# Fitting a Minibinder to a PemK/MazF Toxin

The surface our binder covers has two parts: a loop displaying glutamate, leucine, proline and tyrosine, and a helix on which a phenylalanine and a glycine lie among charged residues. Both belong to a PemK/MazF family toxin from a type II toxin-antitoxin system of Actinomycetes. The 94-residue minibinder meets them with its first two helices.

Target sequence: MSEKQPRPWQVWWTDFDPQVGHEQAGLRPAVIVSTSFECALPNGLIIVVPCTTTDRELPYQPQLSSLNRTTFAMCDHVKSISQQRLRRPHRARLTPDEINKIKFVLRGIIDIN

Starting binder: MFSDFEEKFQKIFREFIGLVREALRKGGLSPKIRKALRDFHRTFMKALDEFLKAKSKSSSSSSAAKKATKKILKKFLKEFDELKKMLKEFLKKN

Structure prediction before any mutation:
């Protein structure tokens, strides 16, 4: 059948190279924000929020504490990527409170009220 | 009930990130403004965290939980108004 499939709110080590402009680059944790249905589609795409260890003190980059080191979810960099960029699942899992923070922040950036 | 409070938190948040982005575009964040933004952000995120925890509990429909949430919101509206005044004055000069 299929190997490990990405699922919503999992964190995956993800390869963002090469990038253009001001996009984040490198191998980084990324939070899966696609629905289970979207994750399973055969189009090979997935919507993620990349993470950074750099604290820019921005309200749209909330802190995550569950990833074994201080990490910030760059919600303003939410993007669709190829699932081929997903390398391996992160061992840590986000708490419900962290998931709800990301949802709140994304709702403040994306006009989907 | 909680949907009304969540909408108010979202409205404040959208205004706040708009002010942060405008201030960053102007490039002139005085230490006073930077501190005010940091203090507001920390207080807002703490109160949002408390609201989200209250929302996730079934007992969150209690009168006490609603009253506590209203008190938190009133405090943030006052702090946000002061921040807006400070930033508007900064933006006028630039």
């Amino acid at each position: 059948m299929s190997e490990k499939q990405p699922r919503p709110w999992q964190v995956w080590w993800t390869d963002f190279d090469p990038q253009v402009g001001h996009e984040q680059a490198g191998l980084r944790p990324a939070v899966i924000v696609s629905t289970s249905f979207e994750c399973a589609l055969p189009n090979g795409l997935i919507i993620v929020v990349p993470c950074t260890t750099t604290d820019r003190e921005l309200p749209y980059q909330p802190q995550l504490s569950s990833l074994n080191r201080t990490t910030f979810a760059m919600c303003d960099h939410v993007k669709s990527i190829s699932q081929q960029r997903l390398r391996r699942p992160h061992r840590a899992r986000l708490t419900p409170d962290e998931i709800n923070k990301i949802k709140f922040v994304l709702r403040g950036i994306i006009d989907i009220n | 009930m909680f949907s009304d409070f969540e909408e108010k938190f979202q409205k404040i948040f959208r205004e706040f990130i708009g002010l942060v982005r405008e201030a960053l575009r102007k490039g002139g964040l005085s230490p006073k403004i930077r501190k005010a933004l940091r203090d507001f952000h920390r207080t807002f995120m703490k109160a949002l965290d408390e609201f989200l925890k209250a929302k996730s509990k079934s007992s969150s429909s209690s009168s006490a939980a609603k009253k506590a949430t209203k008190k938190i919101l009133k405090k943030f509206l006052k702090e946000f108004d002061e921040l807006k005044k400070m930033l508007k004055e900064f933006l006028k000069k630039n």

Every structure and binding outcome here is computed rather than measured. Each round mutates the reference, meaning the best binder so far.

## 1. H41N

Binder H41, in helix 2, rests against target L58 and P59. Does H41N outperform the starting design? Yes, it is predicted to bind far better, and it becomes the reference.

Asparagine keeps only the P59 contact, and binder Q10 loses a hydrogen bond to the backbone of target G108. These losses hardly explain the gain, but a smaller, neutral side chain may fit better beside the loop.

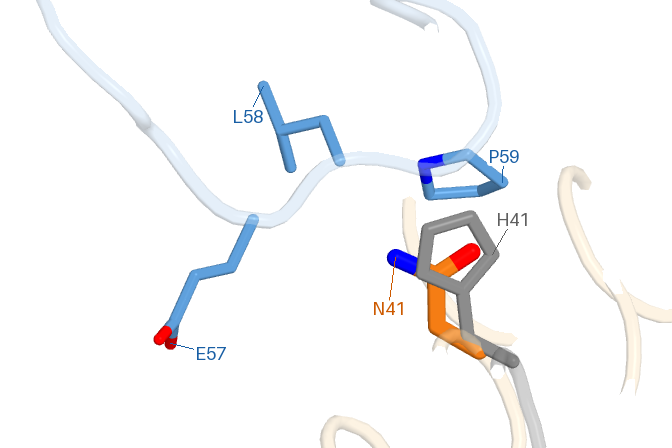
H41N beside target E57, L58 and P59, with the old side chain gray, the new one orange and target residues blue. Throughout, dashed lines are the polar contacts of just the one model drawn; the text goes by what most predictions agree on, which may be fewer bonds.

## 2. F13W

Binder F13, in helix 1, bridges target P59, F104, V105 and G108. Would you say F13W pushes affinity up or down? Far down, by prediction.

The variant cannot be placed reliably on the target. Tryptophan is probably too bulky for the space between loop and helix.

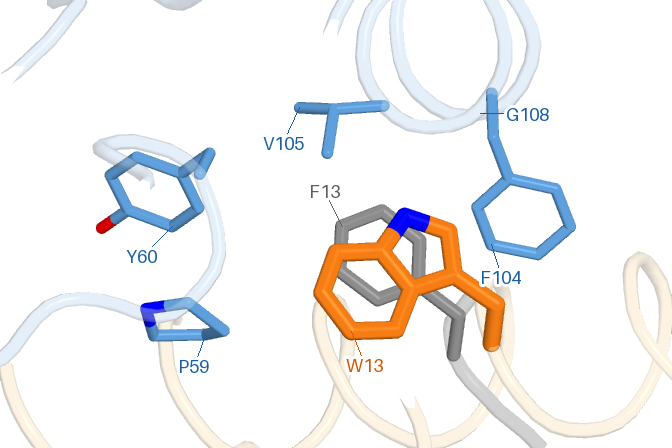
F13W with target P59, Y60, F104, V105 and G108.

## 3. Q10N, R14P and L52Y

Binder Q10 and R14 hydrogen-bond to the target backbone at F104 and R107 respectively, while L52 lies against target N100 and K101. Is binding enhanced by Q10N, R14P and L52Y together? No, predicted binding is greatly diminished.

Both hydrogen bonds disappear, and Y52 retains only N100. Proline may also distort helix 1, though we cannot blame any one mutation.

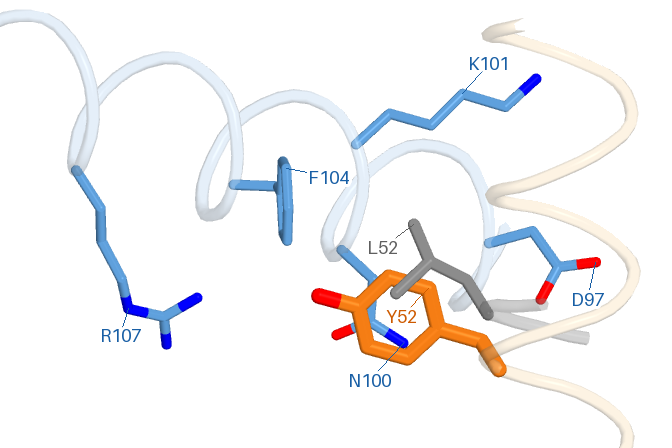
L52Y with target D97, N100, K101, F104 and R107.

## 4. L24I

Binder L24, in helix 1, just grazes target L58 and Y60. Does L24I make a stronger binder or a weaker one? Neither: predicted binding is about equal, so the reference stands.

Isoleucine grazes the same pair, suggesting that this swap is too peripheral to matter.

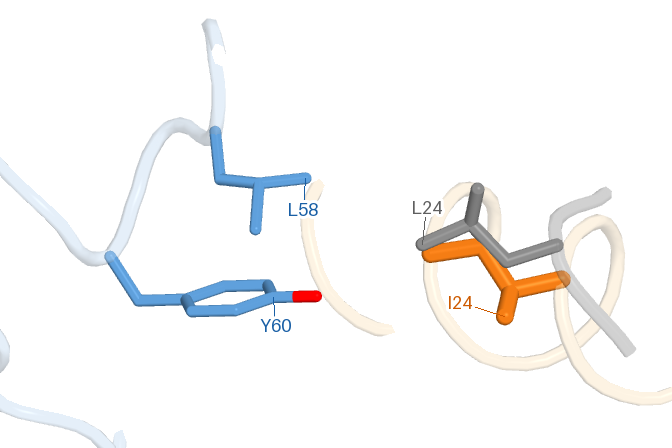
L24I with target L58 and Y60.

## 5. I17V

Binder I17, in helix 1, sits against target P59 and Y60. What happens to affinity with I17V? Predicted affinity rises, and we carry V17 forward.

Valine keeps both contacts with one carbon fewer, perhaps letting the loop settle more comfortably against the binder.

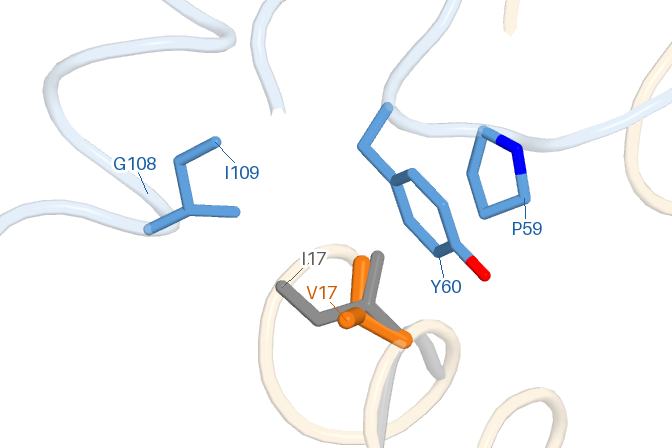
I17V with target P59, Y60, G108 and I109.

## 6. F16Q, L37R and M45S

Binder F16 and M45 meet target P59 from different helices, while L37 has no lasting target contact. What should we expect from F16Q, L37R and M45S? Probably much weaker binding, the prediction says.

R37 gains a salt bridge to target E57 and hydrogen bonds to the loop's backbone, but Q16, S45 and binder N41 all lose P59. The new polar links apparently cannot replace nonpolar cover around the proline.

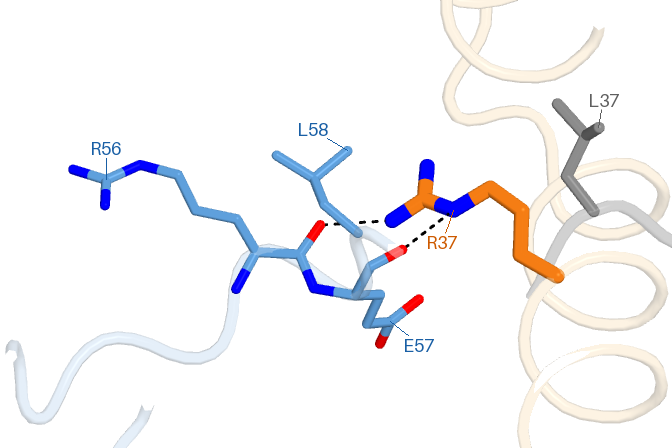
L37R with target R56, E57 and L58.

## 7. N41W

Binder N41 touches target P59. Does N41W outperform the reference? No, it is predicted to underperform by a wide margin.

Tryptophan still reaches P59, but binder M45 shifts from there to target K101. The large ring may crowd the loop.

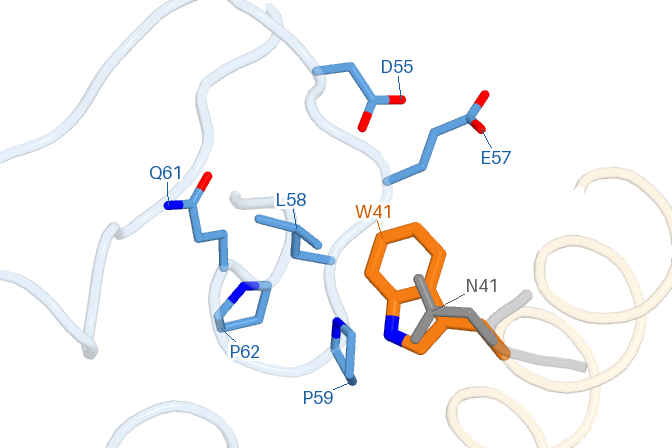
N41W with the target loop around E57, L58 and P59.

## 8. R38K

Binder R38, in helix 2, forms a salt bridge with target E57. Which way do you think R38K moves affinity? Neither way, it seems from the prediction, so R38 stays.

Lysine makes the same bridge, suggesting that either positive side chain serves.

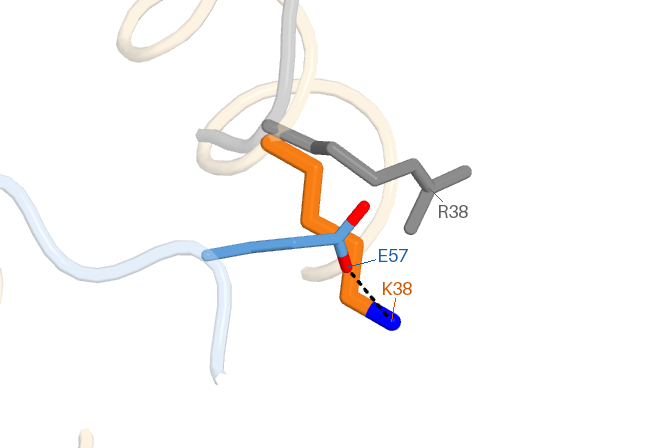
R38K with target E57.

## 9. F44Y

Binder F44, in helix 2, presses against target F104. Does F44Y enhance binding? No, modelled binding drops sharply.

Tyrosine only brushes F104. Its hydroxyl may be awkward to accommodate in nonpolar surroundings, displacing the ring.

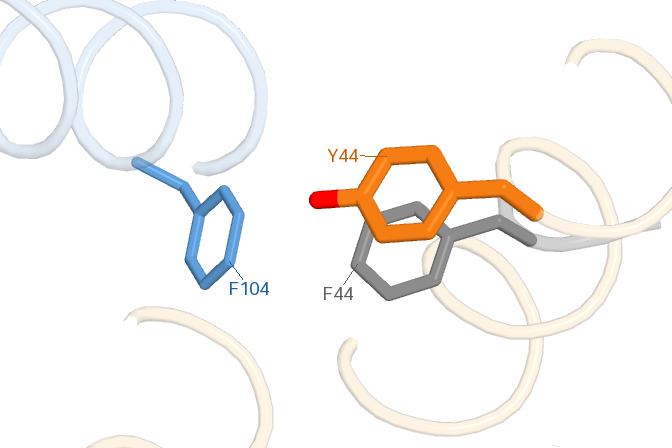
F44Y with target F104.

## 10. Q10F, R21S and K53R

Binder Q10 hydrogen-bonds to the backbone of target F104, R21 leans on target Y60, and K53 skims target D97. Do Q10F, R21S and K53R give a stronger binder or a weaker one? A far weaker one, as computed.

F10 touches target F104, R107 and G108 but cannot make the hydrogen bond, and S21 scarcely reaches Y60. Together these losses may outweigh the new salt bridge from R53 to D97.

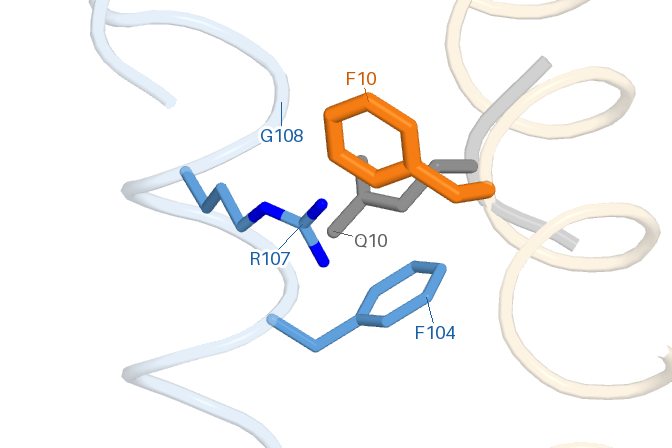
Q10F with target F104, R107 and G108.

## 11. F9H

Binder F9, in helix 1, also lies against target F104. How does affinity respond to F9H? Predicted affinity falls.

Histidine keeps the contact, but its smaller, more polar ring is presumably a poorer partner for phenylalanine.

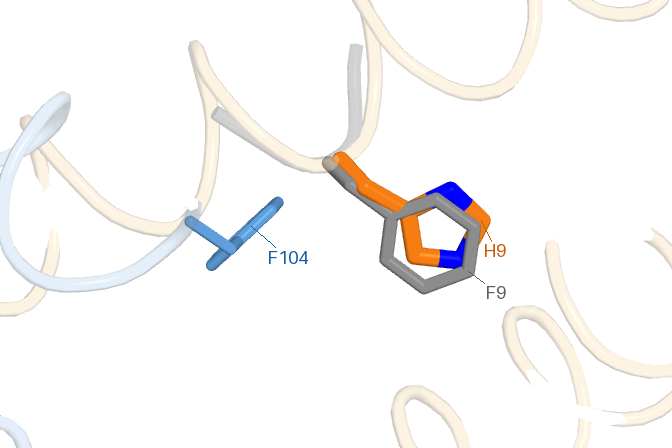
F9H with target F104.

## 12. F44V

We return to binder F44 and its contact with target F104. What is the expected outcome of F44V? Probably diminished binding.

Valine makes no lasting target contact and seems too short to reach F104. Binder R14 gains polar links to target I110, D111 and I112, apparently without making up the loss.

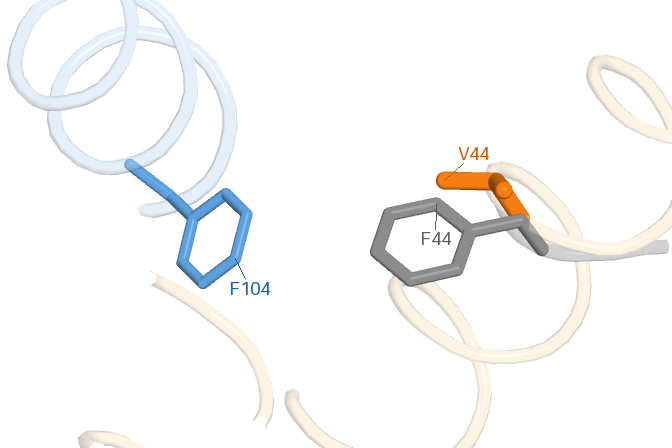
F44V with target F104.

## 13. N41D

Binder N41 offers target P59 a neutral amide. Does the similarly sized N41D variant beat the reference? No, it is predicted to do far worse.

Aspartate still touches P59, while binder E7 loses a salt bridge to target R107 and binder L52 loses target K101. The negative charge may be costly to bury, or repelled by target E57.

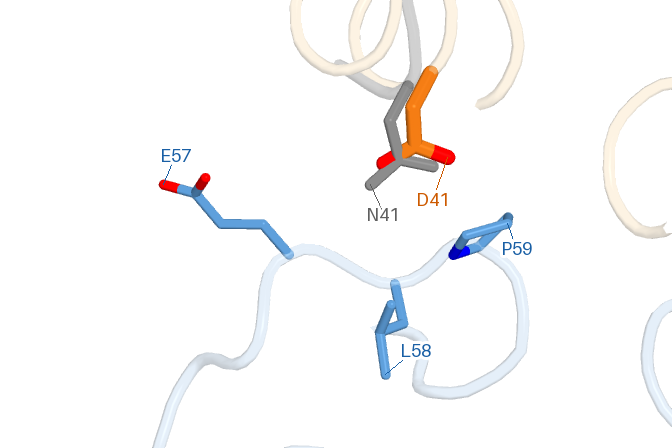
N41D with target E57, L58 and P59.

## 14. R21E, N41D and L52N

Binder R21 contacts target Y60, N41 contacts target P59, and L52 spans target N100 and K101. In your view, do R21E, N41D and L52N send affinity up or down? Steeply down, in the prediction.

E21 keeps Y60, but D41 and N52 hardly reach the target. Since N41D alone fares so poorly, we learn little about its companions.

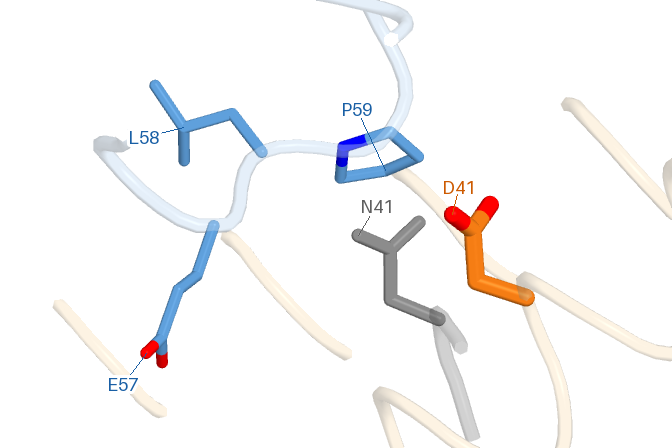
N41D with target E57, L58 and P59.

## 15. T43D, D49S and L52F

In binder helix 2, T43 has no lasting target contact, D49 forms a salt bridge with target K101, and L52 touches target N100 and K101. Is binding enhanced by T43D, D49S and L52F? Yes, predicted binding improves, and all three enter the reference.

S49 hydrogen-bonds to target D97 and K101, F52 adds target F104 to leucine's contacts, and D43 stays clear. Fuller cover of F104 and the new hydrogen bonds may both help, but their effects cannot be separated.

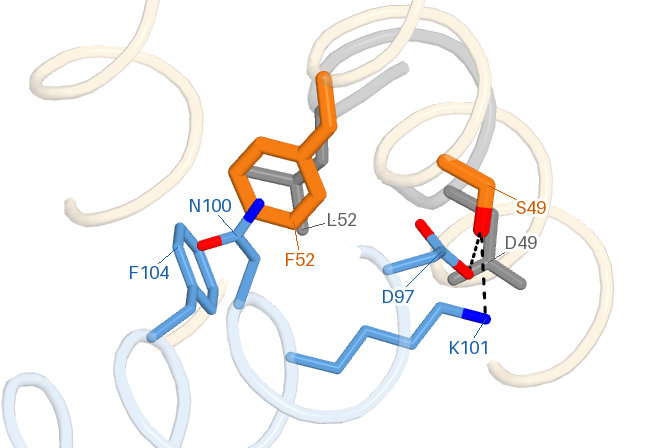
L52F and D49S with target D97, N100, K101 and F104.

## 16. K8G

Binder K8, in helix 1, has no regular partner on the target. What would you expect of K8G? Probably unchanged binding, according to the prediction, so we keep K8.

Glycine makes no lasting contact either. It often loosens helices, but no cost is evident here.

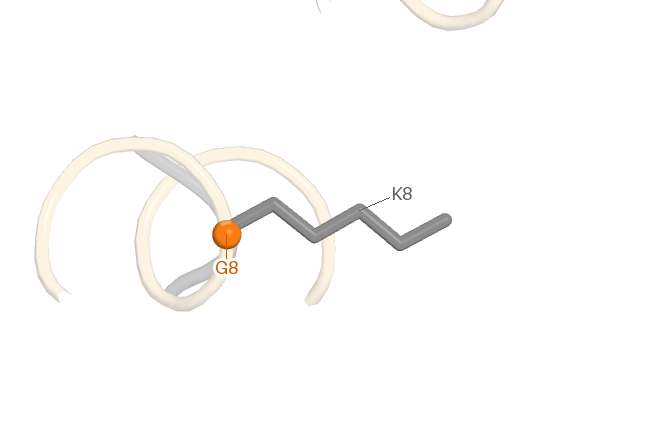
K8G, with no target residue close enough to draw.

## What this target wants

The best design comes from round 15 and carries I17V, H41N, T43D, D49S and L52F. It is predicted to bind far better than the start, with a confidently modelled interface.

Final binder: MFSDFEEKFQKIFREFVGLVREALRKGGLSPKIRKALRDFNRDFMKALSEFFKAKSKSSSSSSAAKKATKKILKKFLKEFDELKKMLKEFLKKN

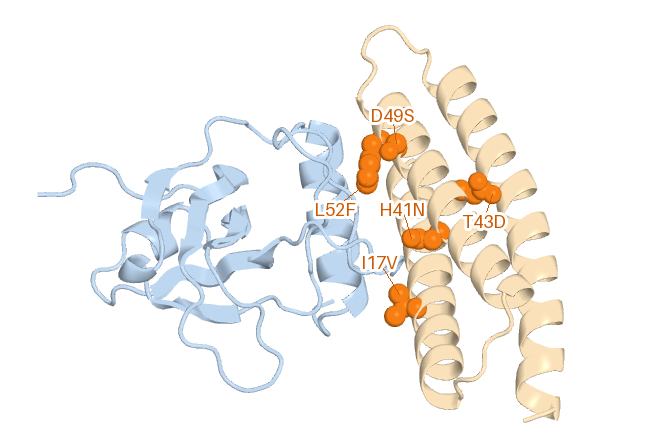
The final complex, with the target pale blue, the binder pale orange and side chains changed from the start as orange spheres.

The predictions favor close, largely nonpolar cover for target P59 and F104, with binder F13 bridging the two. Around P59, they favor hydrophobic binder F16, V20 and M45, a compact valine at 17, and a small, neutral asparagine at 41. Around F104, they favor binder F9 and F44 alongside L48. Binder F52 joins that cluster, though its benefit is seen only together with S49 and D43.

Polar residues complete the modelled interface. Binder Q10 bonds to the target backbone, S49 to target D97 and K101, and either arginine or lysine at 38 pairs with target E57.

The predictions disfavor tryptophan at binder positions 13 and 41, negative charge at 41, and smaller or more polar replacements at 9 and 44. Variants that gain a salt bridge while giving up close packing are also predicted to bind worse.